# Substitutions in a nanobody against ClpS

The starting design was a 117-residue nanobody directed at a sequence from ClpS, the ATP-dependent Clp protease adapter protein, from Chloroflexota. Every structure and binding effect described here was predicted by computer, not measured.

Target: MSASDVWHETDTGRETGTDFDEAIEPRVKVFIHNDDVTPYDFVVIILQRFFGLNLLQAEHVTYIAHVSGRAYVTTLPKSEAEKRVGQAHFAAGLEGYPLTFTIEPE

Starting design: DVQLVESGGGVVQPGGSLRLSCVASGYSISDLSMGWYRQAPGKEREKVAHIFISGRTLYADSAKGRFTISRDESKNTVYLQMNSLRPEDTAAYYCRAFDFNTAKVYWGQGTLVTVSS

Predicted complex (target, then binder):
Amino acid sequence: MSASDVWHETDTGRETGTDFDEAIEPRVKVFIHNDDVTPYDFVVIILQRFFGLNLLQAEHVTYIAHVSGRAYVTTLPKSEAEKRVGQAHFAAGLEGYPLTFTIEPE
Amino acid sequence: DVQLVESGGGVVQPGGSLRLSCVASGYSISDLSMGWYRQAPGKEREKVAHIFISGRTLYADSAKGRFTISRDESKNTVYLQMNSLRPEDTAAYYCRAFDFNTAKVYWGQGTLVTVSS
């Protein structure tokens, strides 16, 4: 990865690990928080659809959030994390669920 | 379509036990994520217990150590064994099923549990 190309982010728009690794966006941790209202199966589907977890991963994260109050979901570039958290909050809001994700510095 | 029918509710004294049953039809429970919810008069519906397709279980804090969710695939039935019942457990109890393939939610009609002396 070349740090010299931060201001050239626009010359390619591809995933990290290929010929465009110049994005020096900080990476952040995404956490999901337990609540008493949101159905567990809804949590699992949100984790799969917006954060790309497979079924076993999503069930595990849901379990940890339940027993510990919150659970680590994944680490992403900040803008991507904000986008996916926003999508998850919007979907939960349509159903009236208080499901909450937060972002923390890596 | 999945249909869920709860049974086993009734009136019981504090400290008593009840076993709720949720019989599913139209689909195998081995392919469903299922749980129990309850709603007391004037309150929001709340989670009680859940059993994932994997067999892993979760319990609300109010239910831990007193309630046990289980399933019997041969009878296509999910159970909630409720022990050491308290007046605050009085509610309508609902079975919920979720089909991850269709993203459809199914609810039963509910069974009433009353805990009173």
């Amino acid at each position: 990865m070349s740090a010299s190309d931060v201001w050239h982010e626009t010359d390619t728009g591809r995933e990290t690990g290929t010929d465009f690794d110049e994005a020096i966006e900080p990476r952040v941790k995404v956490f999901i928080h337990n609540d008493d209202v949101t159905p567990y199966d809804f949590v699992v589907i949100i984790l799969q659809r917006f954060f790309g977890l497979n079924l076993l991963q999503a069930e595990h994260v849901t379990y940890i959030a339940h027993v510990s109050g919150r659970a680590y979901v994944t680490t992403l570039p900040k803008s991507e994390a904000e986008k996916r958290v926003g999508q998850a909050h919007f979907a939960a809001g349509l159903e009236g669920y208080p499901l909450t994700f937060t972002i923390e510095p890596e | 379509d999945v249909q869920l029918v709860e049974s086993g509710g009734g009136v019981v004294q504090p400290g008593g036990s009840l076993r709720l049953s949720c019989v599913a039809s139209g689909y195998s429970i081995s392919d469903l994520s299922m749980g129990w919810y309850r709603q007391a008069p004037g309150k929001e519906r709340e989670k009680v217990a859940h059993i994932f397709i994997s067999g892993r279980t979760l319990y609300a804090d109010s239910a831990k150590g007193r309630f046990t969710i289980s399933r019997d695939e041969s009878k296509n039935t999910v159970y909630l064994q409720m022990n050491s019942l308290r007046p605050e457990d009085t509610a309508a109890y609902y079975c919920r099923a979720f089909d991850f393939n269709t993203a459809k939610v199914y609810w039963g009609q509910g069974t009433l549990v009353t805990v009173s002396s």

Residues are numbered sequentially along each chain, not by an antibody scheme.

The nanobody sat against a helical patch and an adjoining loop. Its framework residue K47 hydrogen-bonded to the loop backbone at target D35 and T38. In CDR2, H50, F52 and L58 gathered around target Y40, while S54 and the backbone of Y59 hydrogen-bonded to target E59 and H66, respectively. In CDR3, R96 formed a salt bridge with target D41, which F98 and F100 also touched. Each trial altered the working design, the best one up to that point.

Trial 1. F98A removed a CDR3 aromatic ring that rested on target D41. This was expected to enhance affinity greatly, and the variant became the working design. The alanine still touched D41, and CDR2 gained contacts: binder I53 met target L55, and the backbones of binder I53 and S54 hydrogen-bonded to target E59. The bulky ring may have kept the nanobody from settling closely.

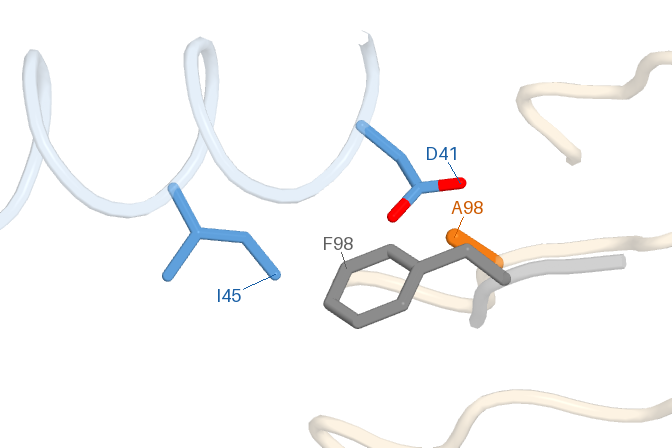
F98A near target D41 and I45, with the old side chain gray, the new one orange and target residues blue. Each close-up shows one of several predicted models, with close polar atoms joined by dashes; some don't hold up in repeat predictions, and the text doesn't count them.

Trial 2. Next came I29V+L58I+F100A. Binder I29 had no stable target contact, L58 lay against target Y40, Y63 and H66, and F100 covered target D41, V44, I45 and L55. Affinity was expected to improve, and all three substitutions were kept. V29 stayed out of the interface, I58 retained the leucine's partners, and A100 only grazed target I45 and Q48, while binder A103 came to rest on I45. A less bulky CDR3 may have fitted better, but no single substitution can be credited.

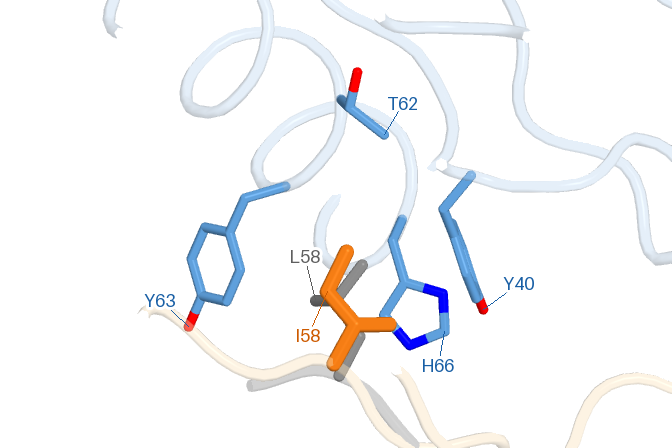
L58I with target Y40, T62, Y63 and H66.

Trial 3. R56K replaced a CDR2 arginine that hydrogen-bonded to target H60 and leaned on target Y63. Expected affinity was essentially unchanged, so the arginine stayed. Lysine kept the Y63 contact without the hydrogen bond, suggesting that this bond contributed little.

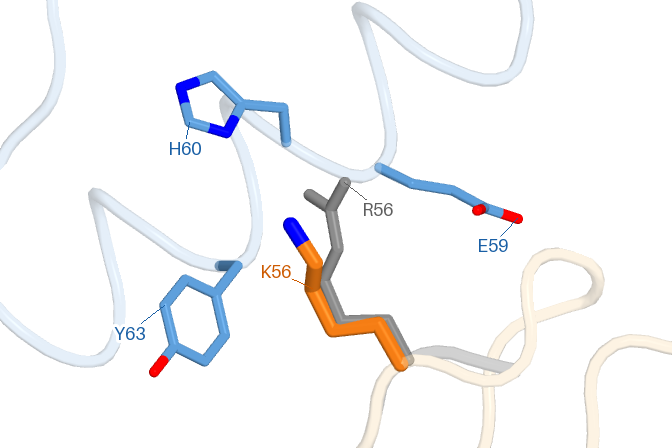
R56K with target E59, H60 and Y63.

Trial 4. F52G deleted the side chain that sat among target Y40, V44, E59 and T62. The expected result was a large reduction in affinity, and the substitution was dropped. Glycine merely brushed E59, probably leaving a gap where the ring had covered nonpolar surface.

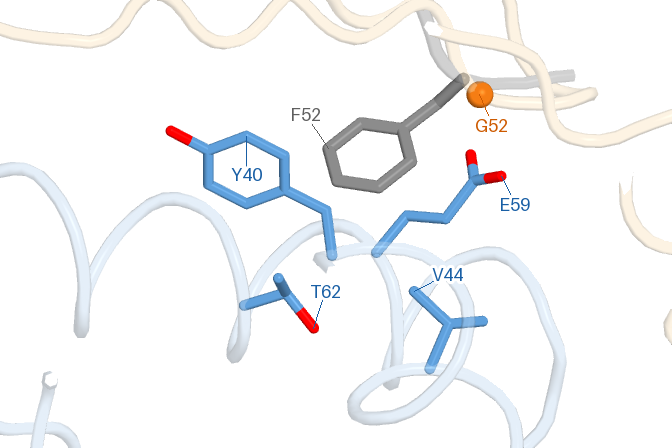
F52G with target Y40, V44, E59 and T62.

Trial 5. F52N exchanged the same ring, with its contacts to target Y40, V44, E59 and T62, for a small polar amide. This too was expected to reduce affinity sharply and was discarded. The variant could not be placed reliably on the target. Asparagine was probably too short and polar for the space.

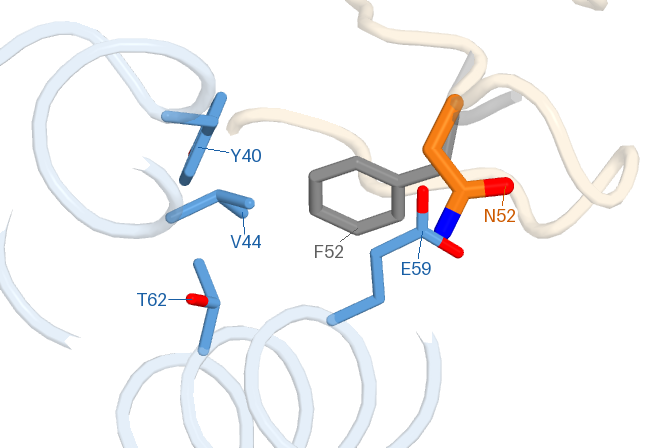
F52N laid onto the earlier design's pose, with target Y40, V44, E59 and T62.

Trial 6. H50V put a short, branched side chain in place of a CDR2 histidine that touched target Y40 and D41. Expected affinity fell steeply, so the histidine was retained. Valine reached only Y40, and the backbone hydrogen bonds from binder I53 and S54 to target E59 disappeared. The histidine may have helped position the whole loop.

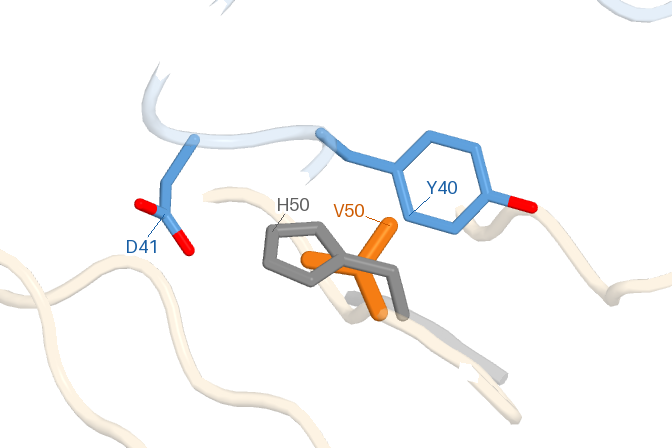
H50V with target Y40 and D41.

Trial 7. A103K lengthened and charged a CDR3 residue that rested on target I45. It was expected to reduce affinity greatly and was rejected. No dependable binding arrangement emerged, though a lysine would plausibly be a poor match for the nonpolar I45 and the positively charged target R49 nearby.

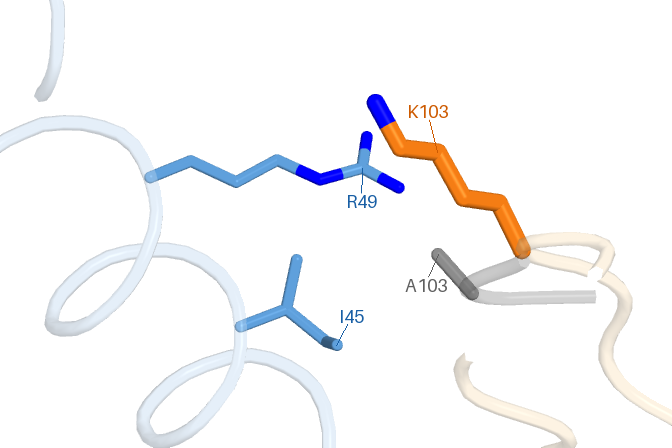
A103K laid onto the earlier design's pose, with target I45 and R49.

Trial 8. R56I swapped the arginine that contacted target H60 and Y63 for a branched hydrocarbon. The substitution was expected to enhance affinity and joined the working design. Isoleucine gave up the H60 hydrogen bond but packed against target E59 as well as Y63. Since lysine had made no difference, compact nonpolar packing seemed more useful here than a positive charge.

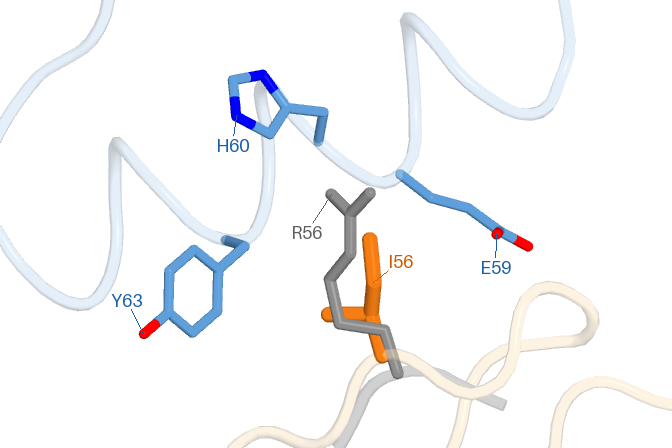
R56I with target E59, H60 and Y63.

Trial 9. S33R+F52I+A98T touched all three CDRs. Binder S33 had skimmed target D41, A98 had rested on it, and F52 had met target Y40, V44, E59 and T62. A large loss of affinity was expected, and the set was discarded. With no trustworthy model of the complex, the cause stayed uncertain. Crowding near D41 and loss of the ring at binder position 52 were both possible.

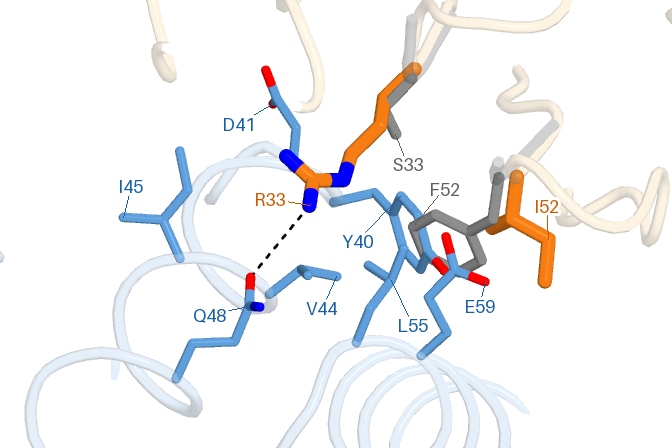
F52I and S33R with target Y40, D41, V44, I45, Q48, L55 and E59.

Trial 10. F52Y+T57D+A98Y altered the binder's ring beside target Y40, V44, E59 and T62, a threonine at the edge of target Y63, and the alanine on target D41. Together they were expected to reduce affinity greatly, and none was kept. Binder Y52 held the old contacts and added a hydrogen bond to the target's Y40 backbone, while D57 remained peripheral. Binder A60 and K64 gained contacts with target Y40 and H66, respectively. Binder Y98 reached target D41 and I45, but A103 lost its hold on I45. Restoring a ring at position 98 may have undone the gain of trial 1, although this trial did not isolate it.

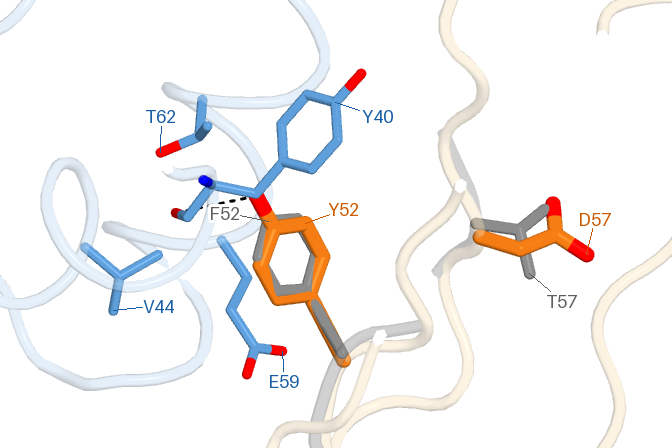
F52Y and T57D with target Y40, V44, E59 and T62.

Trial 11. In S33L+S54G+T57Y, the binder residues replaced were S33 and T57, lightly touching target D41 and Y63 respectively, and S54, bonded to target E59 through both backbone and side chain. Expected affinity dropped sharply, and the working design stood. The nanobody took a different position, with its L33 on target L94, G54 grazing target I45, and Y57 lacking a consistent partner. Losing the serine's hold on E59 may have contributed to the move.

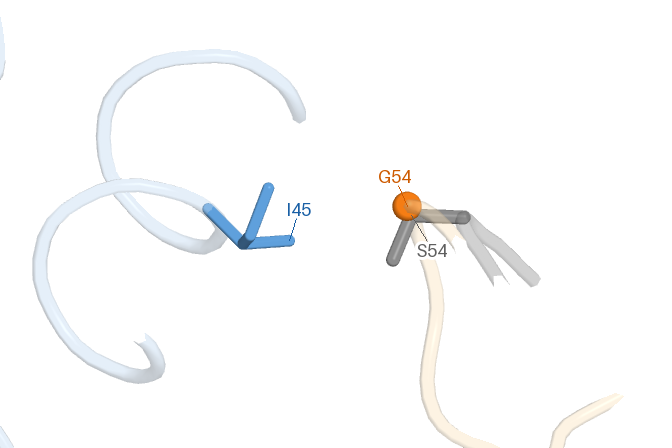
S54G with target I45, the old binder laid onto the new pose.

Trial 12. H50F+I58V+V105K changed the histidine on target Y40, the isoleucine against target Y40, T62, Y63 and H66, and a CDR3 valine just within reach of target D41. The combination was expected to reduce affinity substantially and was dropped. The placement of the variant was too uncertain to explain the loss, though two of the substitutions altered neighbors of Y40.

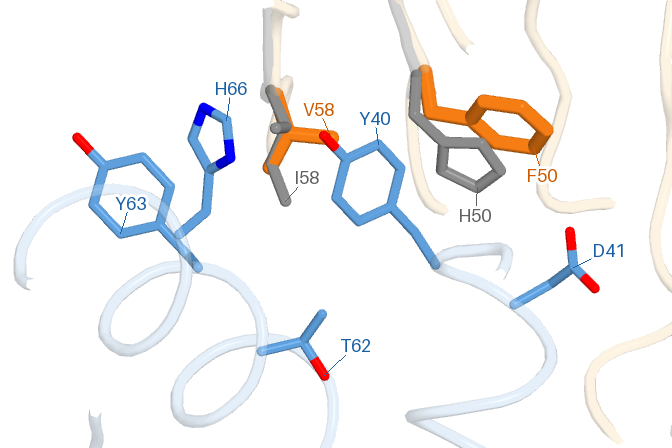
I58V and H50F laid onto the earlier design's pose, with target Y40, D41, T62, Y63 and H66.

Trial 13. F52M put a flexible, sulfur-containing chain in place of the ring among target Y40, V44, E59 and T62. No real change in affinity was expected, and phenylalanine stayed. Methionine contacted only E59 and T62, and binder I58 lost touch with T62. The contacts do not explain why this cost so little, but beside the glycine and asparagine results it suggested that nonpolar bulk mattered more than aromaticity.

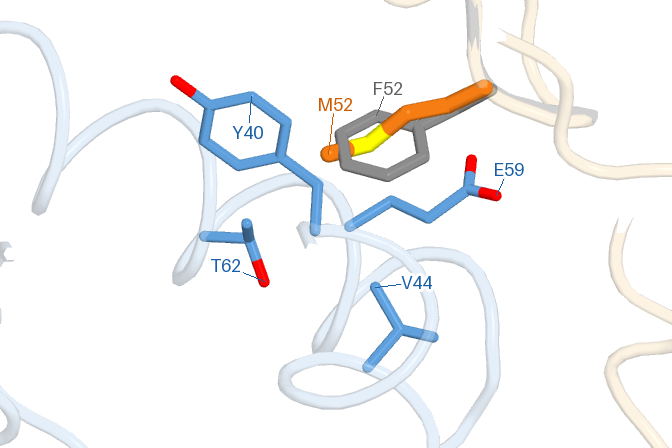
F52M with target Y40, V44, E59 and T62.

Trial 14. R96G removed the CDR3 side chain that lay on target P39 and formed the salt bridge with target D41. A steep fall in affinity was expected, so the arginine was retained. The variant had no well-defined position on the target, consistent with the arginine acting as an anchor.

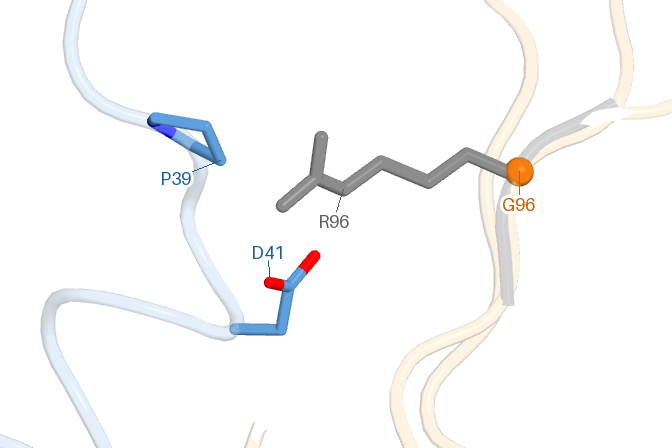
R96G laid onto the earlier design's pose, with target P39 and D41.

Trial 15. I58Y introduced a phenol ring where isoleucine had nestled among target Y40, T62, Y63 and H66. It was expected to reduce affinity greatly and was not kept. The complex could not be modelled with confidence. A site that had accepted leucine and isoleucine may have been too tight for tyrosine.

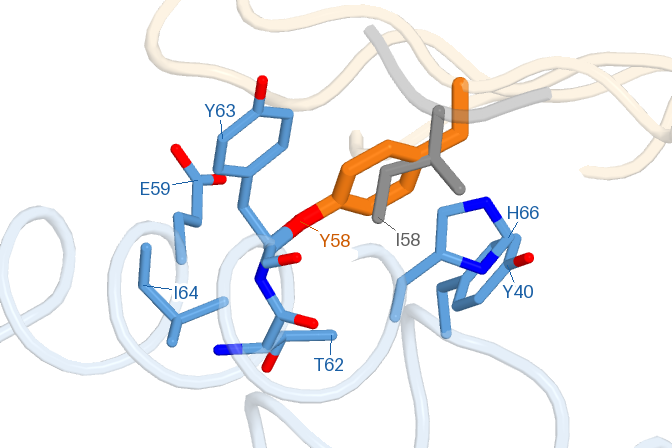
I58Y with target Y40, E59, T62, Y63, I64 and H66.

Trial 16. S54D+I56Y+R96L replaced the serine bonded to target E59, the isoleucine on target E59 and Y63, and the arginine paired with target D41. Expected affinity was far lower, and the set was rejected. No reliable structure was available to apportion the loss. Chemically, the set placed a negative charge near E59 and removed the positive partner of D41, and either could have hurt.

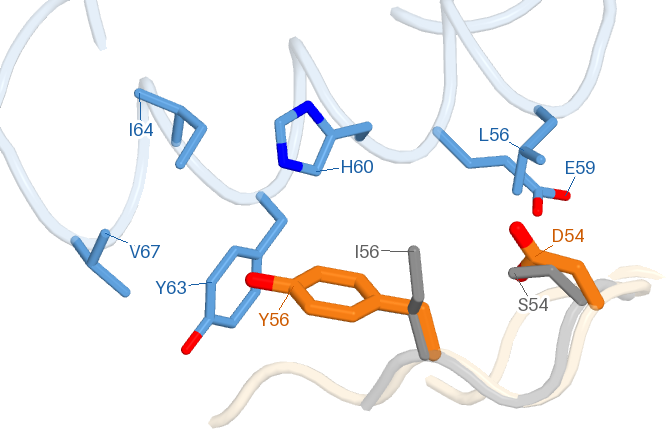
I56Y and S54D laid onto the earlier design's pose, with target L56, E59, H60, Y63, I64 and V67.

Trial 17. S33L+I56L+A103G changed the serine skimming target D41, the isoleucine on target E59 and Y63, and the alanine on target I45. This was expected to reduce affinity, and the working design was left as it was. Binder L33 packed on target D41 and V44, L56 kept only Y63, and G103 brushed target I45 and R49. Binder A100 gained contacts with target Q48 and L55, but F52 traded target Y40 and V44 for Y63, and I58 lost target T62. The new contacts apparently did not make up for the disturbed CDR2 packing.

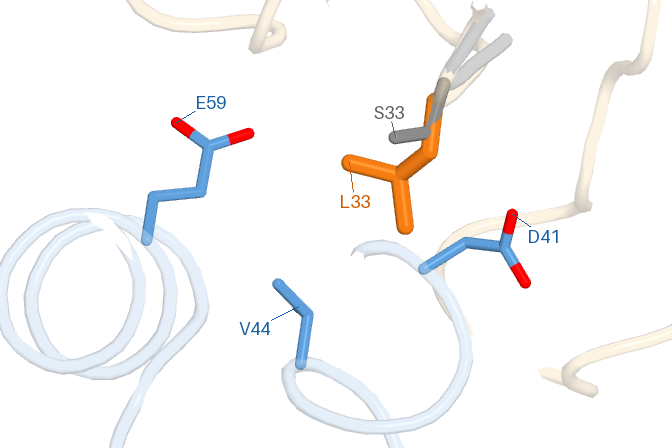
S33L with target D41, V44 and E59.

Trial 18. R96F substituted an uncharged ring for the arginine on target P39 and D41. A large reduction in affinity was expected, and the arginine stayed. Phenylalanine made only glancing contact with D41, and binder K47 lost its hydrogen bond to target D35 and its packing on target D36 and V37. As glycine had also fared badly, the arginine's charge and reach probably mattered more than bulk.

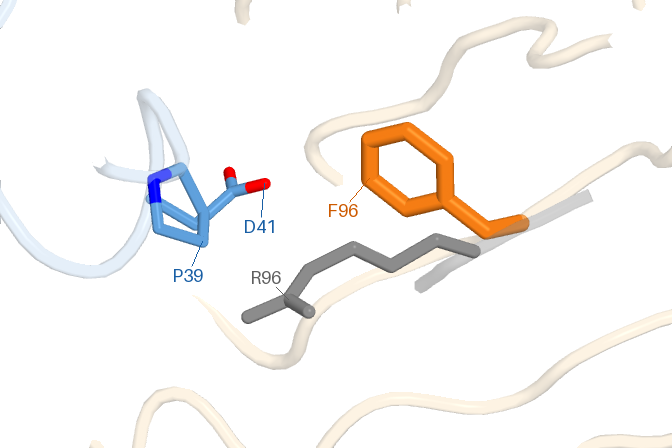
R96F with target P39 and D41.

The best design overall came from trial 8. It carried I29V+R56I+L58I+F98A+F100A, had a confidently modelled interface, and was expected to bind far more tightly than the starting design.

Final design: DVQLVESGGGVVQPGGSLRLSCVASGYSVSDLSMGWYRQAPGKEREKVAHIFISGITIYADSAKGRFTISRDESKNTVYLQMNSLRPEDTAAYYCRAADANTAKVYWGQGTLVTVSS

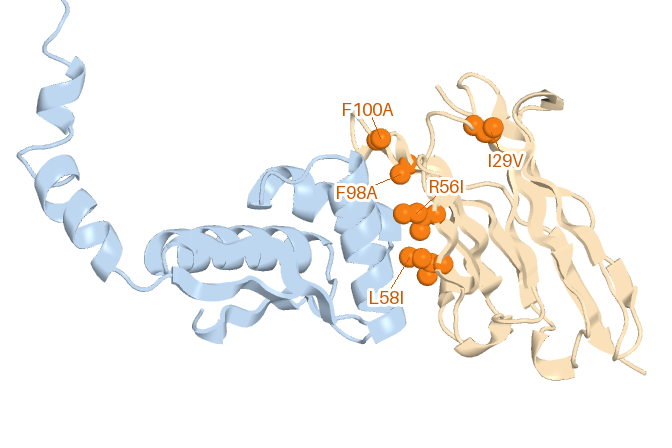
The whole final complex, with the target pale blue, the binder pale orange and the side chains that differ from the start as orange spheres.

For this target, the predictions favor a close fit around Y40 and the neighboring helix from E59 to H66. That means histidine at binder position 50, a large nonpolar residue such as phenylalanine or methionine at 52, and a medium aliphatic residue at 58. At binder position 56, isoleucine is preferred to arginine or lysine.

The favored design also keeps its polar anchors. Binder R96 pairs with target D41, and the backbone of binder I53, together with S54, holds target E59. Binder K47 and the Y59 backbone secure the target's D35–T38 loop and H66, respectively, although neither was varied.

Facing target D41 and I45, the predictions favor a small CDR3 surface, with alanine at binder positions 98 and 103 and, on less direct evidence, at 100. They argue against a bulky ring at 98, lysine at 103, tyrosine at 58, valine at 50, a tiny or small polar residue at 52, and loss of the arginine at 96.